Nanobody design against an ASCH domain-containing protein

The target is an ASCH domain-containing protein from Actinomycetes.

Target sequence: MWPRIGALRTLALGTPGELRATLNTLVLAGVKTATAGRLAEYAEEGEELEQVGERLVLVDDNDALAGVVEITGVEVVRFGDVPWEFARAEGEGDRSIEEWRAGHSAYWARLGTPVDDDTPIVCLRLRLVSGGEGGVASGDLGT

Starting nanobody, numbered sequentially rather than by an antibody scheme: QVQLQESGGGLVQAGGSLRLSCAASGNTSNILLTGWYRQAPGKEREFVAAITTGGVASYADSVKGRFTISRDNAKNTVYLQMNSLKPEDTAVYYCASGGQKYWGQGTQVTVSS

Predicted complex (target, then binder):
Amino acid sequence: MWPRIGALRTLALGTPGELRATLNTLVLAGVKTATAGRLAEYAEEGEELEQVGERLVLVDDNDALAGVVEITGVEVVRFGDVPWEFARAEGEGDRSIEEWRAGHSAYWARLGTPVDDDTPIVCLRLRLVSGGEGGVASGDLGT
Amino acid sequence: QVQLQESGGGLVQAGGSLRLSCAASGNTSNILLTGWYRQAPGKEREFVAAITTGGVASYADSVKGRFTISRDNAKNTVYLQMNSLKPEDTAVYYCASGGQKYWGQGTQVTVSS
């Protein structure tokens, strides 16, 4: 089960460290409006698919709130069928669907969870709801 | 609130087949992913297979090619067809929906050599 902050599931992008920090920065800048995961991970973790309108807490390496996003789309497609429009919405600098597939295939292989063209992928669309200014009221240094 | 009821377990010889059913009742409108899990004595519960309401399926490596998950949305029922069964498939099989929120009671599958 993925961690919760309050009633909300957390969204932990990429692997801890520089990749997560970079991906979080892209979401907070409004550049990254999509993210992809393996359907098998949901099932293995015992997690339901996200629903349109669901809010998630974007987290850093300490599981601390970096921002809040809202899910605006959920589709499950085969890896080989992920469209370029989705890959572009991920905002990660890929210049073609082939580059996106190569990068994500390598990513999941490094994690020991390799994918092929038939692997089901959960394609989430999202938007930033509130920024990662530490989640405190403006001017409040005592939190 | 959702209730899940498994059925179809039993005793079968190695190489045989069984079909498990998971019937859902109650308010299923927010159920998007249903899965089968199993637990053998002295082992942790492990993922077997899952299916979306749209019919997209995922499988554990240990059952790929032998097990098929399917669903009948009109009956709110998910099935697990288990072929080429092995003694190591012996376990209590559970269906779950809504992530880990709703669980069935489990059904025993025993595969004898």

Nothing here has been assayed; all structures and all effects on binding are model predictions.

The first mutant is L33Y+A50P, and predicted affinity falls. In CDR1, the binder's Leu33 lies against target Leu39 and Tyr42 and forms a backbone hydrogen bond with Glu48. Tyr33 gives up that bond, while reaching target Ala43 and Leu49 and bonding to the backbone of Tyr42, Ala43 and Glu47. Pro50 in CDR2 adds packing on target Leu39 and Ala43. The extra contacts do not pay off, though neither replacement can be blamed alone.

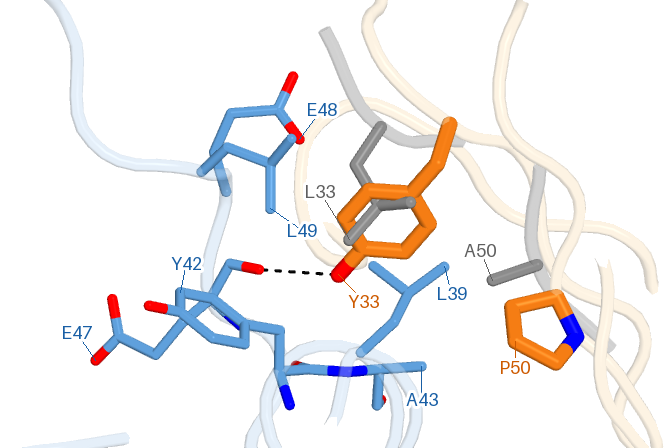
L33Y+A50P beside target Leu39, Tyr42, Ala43 and Glu47 to Leu49, with old side chains gray, new ones orange and target residues blue. Only one of the repeated predictions is pictured each time, with dashes for its possible hydrogen bonds; the text goes by what most predictions agree on, which may be fewer bonds.

For G99Y+Q100N, the predicted effect is strongly negative. In the incumbent's CDR3, Gly99 skims the target loop from Gly46 to Glu48, and Gln100 rests on Gly46. The mutant cannot be placed reliably on the target. A tyrosine may not fit where glycine sat, but Asn100 could also contribute.

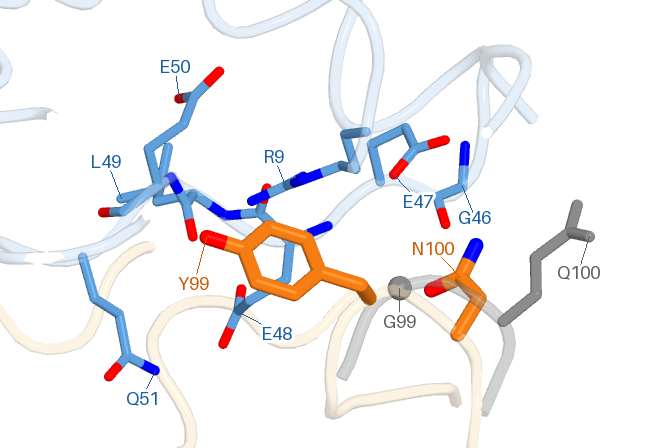
G99Y+Q100N overlaid on the incumbent's pose, near target Arg9 and Gly46 to Gln51.

With A57I, predicted affinity falls. This CDR2 position only grazes target Pro120 with either side chain, while the binder's neighboring Ser58 loses contact with target Leu39. The branched isoleucine may disturb the local shape without finding anything to pack against.

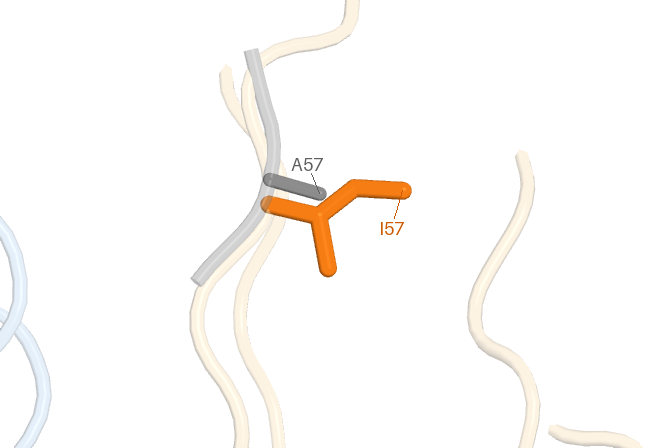
A57I, with no target residue near enough to be drawn.

Q100T makes predicted affinity rise sharply. Gln100 merely leans on target Gly46, whereas Thr100 keeps that contact and hydrogen bonds to the glycine's backbone through both its main chain and its side chain. Glycine leaves its backbone accessible, which probably suits a short residue holding a hydroxyl close by. This mutant becomes the incumbent.

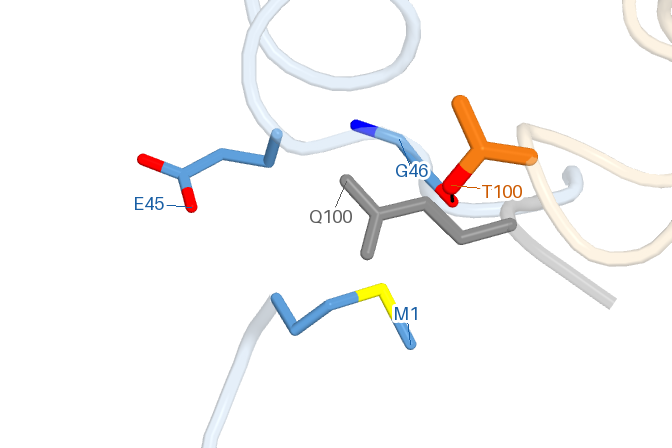
Q100T beside target Met1, Glu45 and Gly46.

L32I leaves predicted affinity essentially unchanged. Ile32 in CDR1 keeps leucine's backbone bond and packing with target Glu48 but lets go of Leu49 and Gln51. The binder's Leu33 meanwhile shifts from target Leu39 toward Tyr42, Ala43 and Leu49, which may compensate. The incumbent stays.

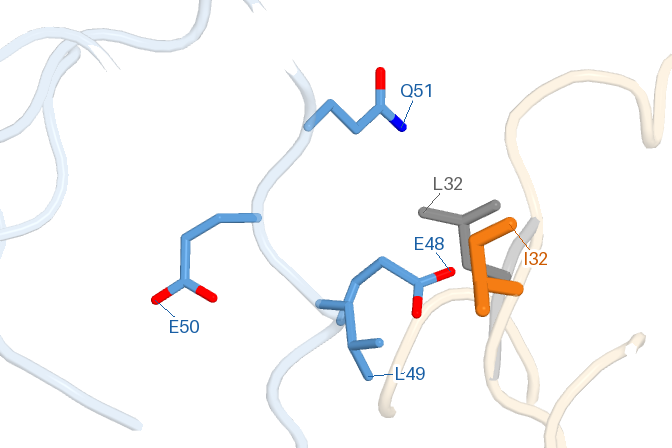
L32I beside target Glu48, Leu49, Glu50 and Gln51.

The predicted effect of I31F is negative, and large. Like isoleucine, Phe31 hardly meets target Glu48, but elsewhere the binder's Leu32 loses its packing on Glu48 and Thr100 loses its side-chain bond to target Gly46. The bulky ring seems to act indirectly, perhaps by displacing the binding loops.

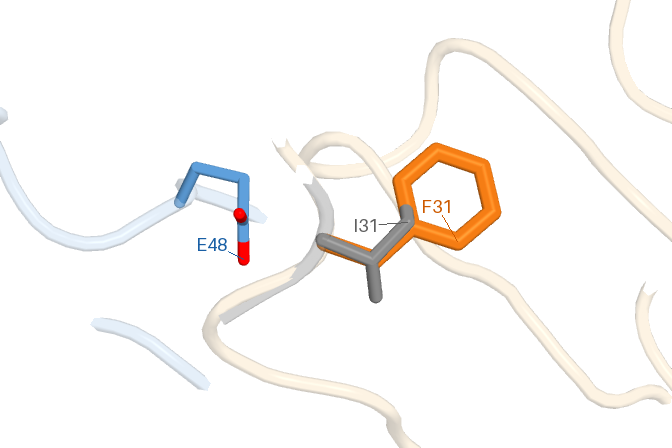
I31F beside target Glu48.

Under L33Y+S58E, predicted affinity falls steeply. Tyr33 again forfeits the backbone bond to target Glu48, bonding to the Glu47 backbone instead and moving from Leu39 to Ala43, Glu48 and Leu49. Glu58 trades target Leu39 for Ala40 and Pro120, putting a charge against nonpolar residues. The binder's Thr52 also leaves Leu39. Either replacement could be responsible.

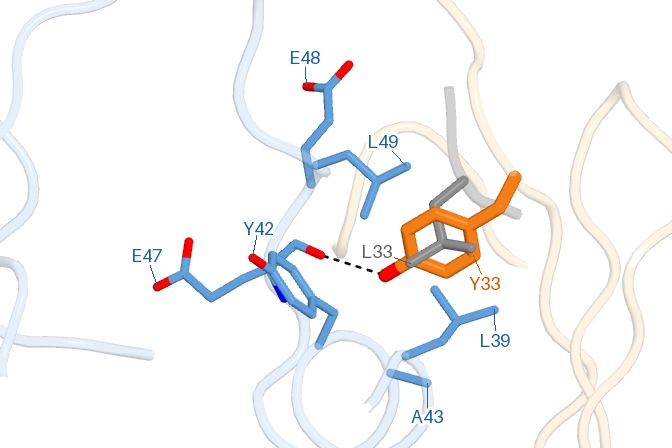
L33Y beside target Leu39, Tyr42, Ala43 and Glu47 to Leu49.

V56F has a positive predicted effect. Val56 in CDR2 sits on target Val76 and Pro120, and Phe56 keeps both while extending to Val77. The broad ring probably covers more of this hydrophobic strand surface. The binder's Ser58 also gains target Ala40, and Leu33 exchanges target Leu39 for Tyr42. Phe56 joins Thr100 in the incumbent.

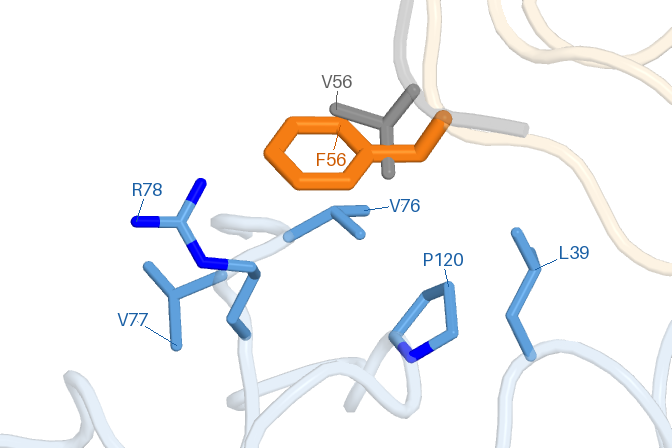
V56F beside target Leu39, Val76, Val77, Arg78 and Pro120.

With L32N+S58A, predicted affinity rises. Asn32 retains the backbone bond to target Glu48 but drops leucine's packing on Glu48 and Leu49. Ala58 touches target Leu39 as well as serine's partner Ala40, and the binder's Leu33 gains target Ala43. A methyl group plausibly suits this nonpolar helix face better than a hydroxyl, although the two replacements are not tested separately. Both are carried forward.

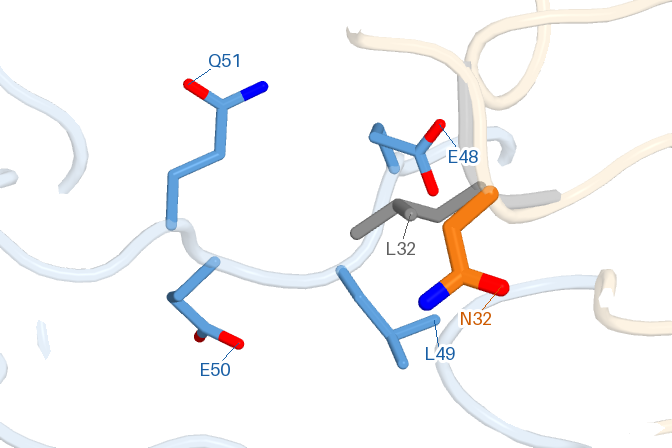
L32N beside target Glu48, Leu49, Glu50 and Gln51.

T100P gives a negative predicted effect. Pro100 still rests on target Gly46, but threonine's hydrogen bonds are gone. Proline has neither a backbone NH nor a hydroxyl, so the result supports the idea that this position matters for its bonding more than its packing.

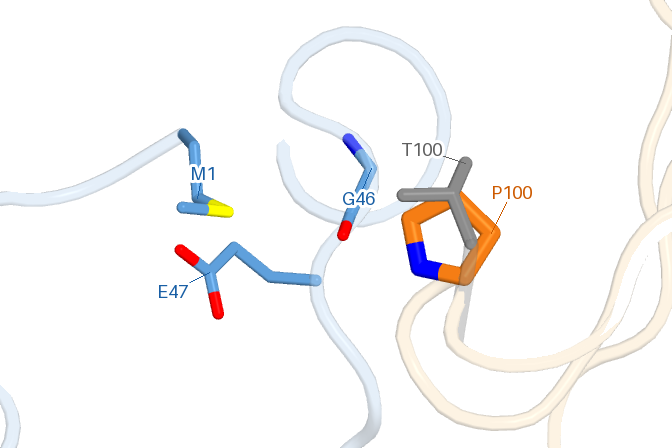
T100P beside target Met1, Gly46 and Glu47.

For I31N, the predicted effect is neutral, and the incumbent keeps Ile31. Asn31 stays at the fringe of target Glu48, as isoleucine does, and contact with target Leu49 simply passes from the binder's Leu33 to Asn32. Set beside Phe31, this suggests that the position tolerates polarity more readily than bulk.

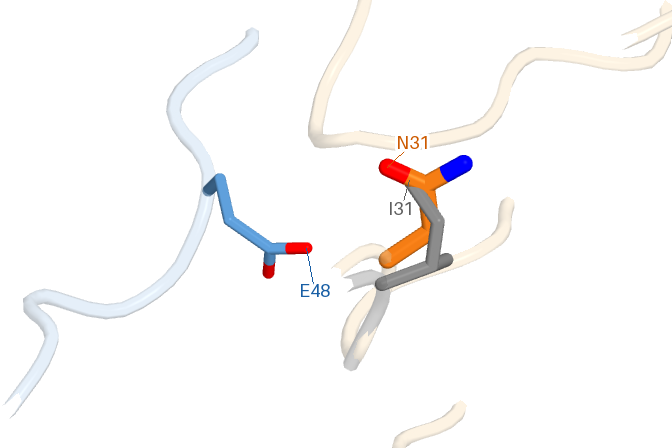
I31N beside target Glu48.

Predicted affinity also holds steady with A50V. Ala50 just brushes target Ala43, while Val50 packs against both Ala43 and Leu39. However, the binder's Leu33 slides off target Tyr42 and Ala43 onto Leu39 and Glu48, so packing appears to be rearranged with little net gain. Ala50 remains.

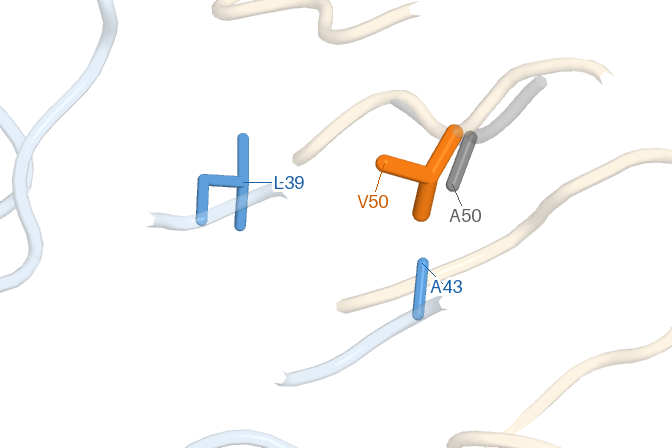
A50V beside target Leu39 and Ala43.

L33F+A58V makes predicted affinity fall. Phe33 preserves the backbone bond to target Glu48 and the packing on Tyr42 and Ala43, swapping Leu49 for Leu39. Val58 adds target Pro120 to alanine's contacts, while the binder's framework Phe47 loses target Glu44. Larger side chains may crowd the helix, but the contacts do not show which replacement is costly.

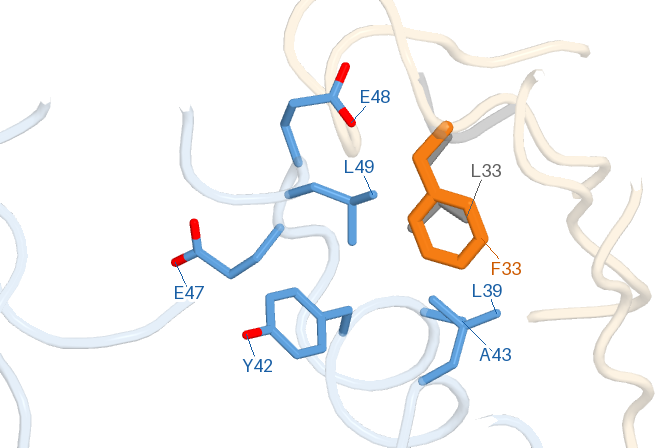
L33F beside target Leu39, Tyr42, Ala43 and Glu47 to Leu49.

N32Y produces no clear change in predicted affinity and is not kept. Tyr32 maintains the backbone bond to target Glu48 and adds packing on Glu48, Leu49 and Gln51, but the binder's Asn30 loses its backbone bond and packing with Gln51. These changes may cancel. Leucine, isoleucine, asparagine and tyrosine all keep the Glu48 bond, which seems to matter more than the side chain at position 32.

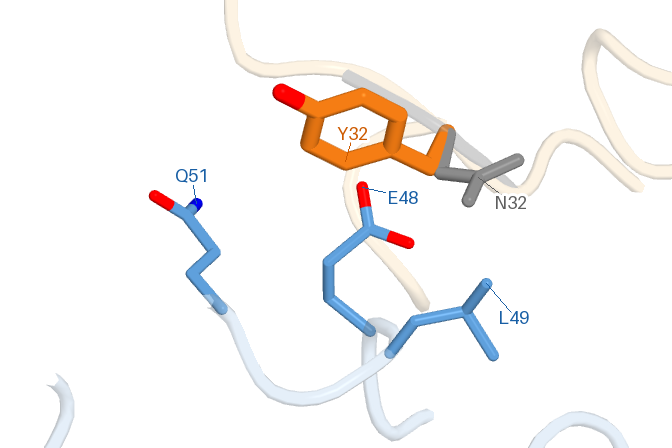
N32Y beside target Glu48, Leu49 and Gln51.

With L33K, the predicted effect is heavily negative. Lys33 keeps target Tyr42 and the Glu48 backbone bond, and even bonds to the Glu47 backbone, but abandons leucine's packing on Ala43 and Leu49. The binder's Asn30 also loses target Gln51, and Thr100 loses its side-chain bond to target Gly46. Despite the nearby glutamates, no salt bridge appears, and a charge is probably a poor substitute for leucine in this hydrophobic spot.

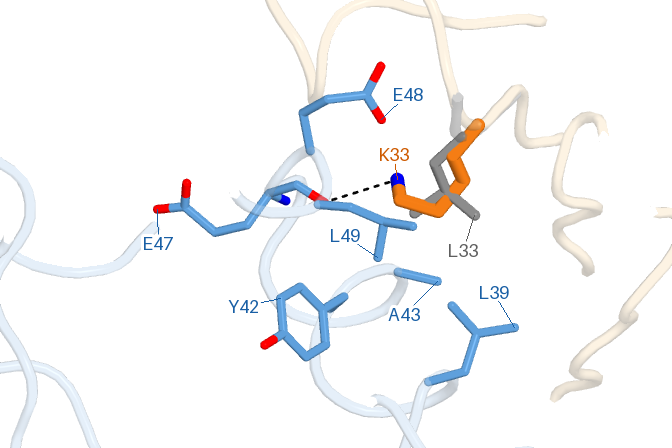
L33K beside target Leu39, Tyr42, Ala43 and Glu47 to Leu49.

For I31R+A58Y, predicted affinity falls a long way. Arg31, like isoleucine, scarcely reaches target Glu48. Tyr58 keeps target Ala40 but leaves Leu39 for Ala43 and Glu44, hydrogen bonding to the latter, while the binder's Leu33 loses Ala43 and Phe47 loses Glu44. The tyrosine may be displacing established contacts, though a long side chain at position 31 could also be at fault.

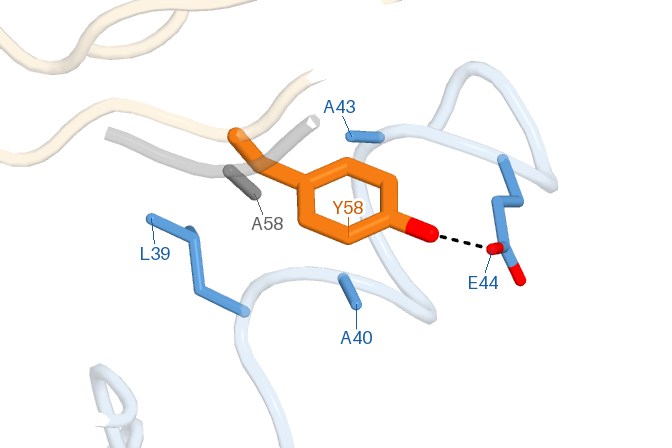
A58Y beside target Leu39, Ala40, Ala43 and Glu44.

The best design overall carries L32N+V56F+S58A+Q100T. Its predicted affinity is far above that of the starting nanobody, and its interface is modelled with confidence.

Final sequence: QVQLQESGGGLVQAGGSLRLSCAASGNTSNINLTGWYRQAPGKEREFVAAITTGGFAAYADSVKGRFTISRDNAKNTVYLQMNSLKPEDTAVYYCASGGTKYWGQGTQVTVSS

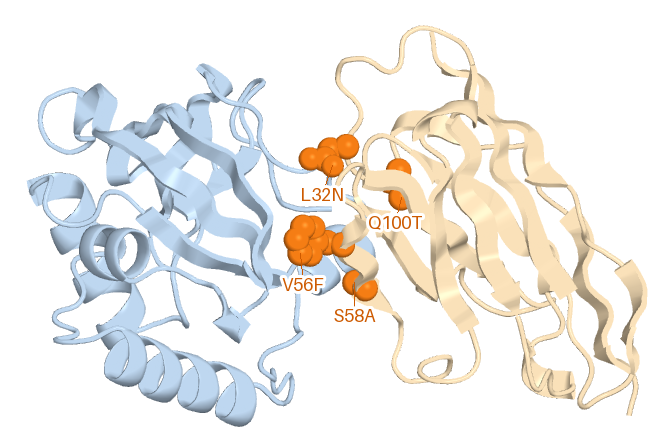
The final complex, with the target pale blue, the binder pale orange and side chains that differ from the start as orange spheres.

On this target, the predictions favor a binder that hydrogen bonds to the loop from Gly46 to Gln51 and covers the adjoining helix and strand with well-fitted nonpolar side chains. The clearest gains come from threonine at binder position 100, bonding to target Gly46, and phenylalanine at 56, lying on target Val76, Val77 and Pro120. Leucine is preferred at 33, against target Tyr42, Ala43 and Leu49, and a small alanine appears to suit 58, against target Leu39 and Ala40. The main chain of binder residues 32 and 33 holds target Glu48, with considerable freedom in the side chain at 32, while Asn30 holds target Gln51. The binder's Tyr37, Phe47 and Thr52, never varied here, complete the contact with the helix.

The predictions disfavor lysine at binder position 33, phenylalanine at 31, isoleucine at 57 and proline at 100. Aromatics at 33, larger residues at 58, arginine at 31, proline at 50 and the Tyr99 and Asn100 pair also look unpromising, though they are seen only in double mutants. Added contacts often bring no predicted benefit when neighboring residues lose theirs.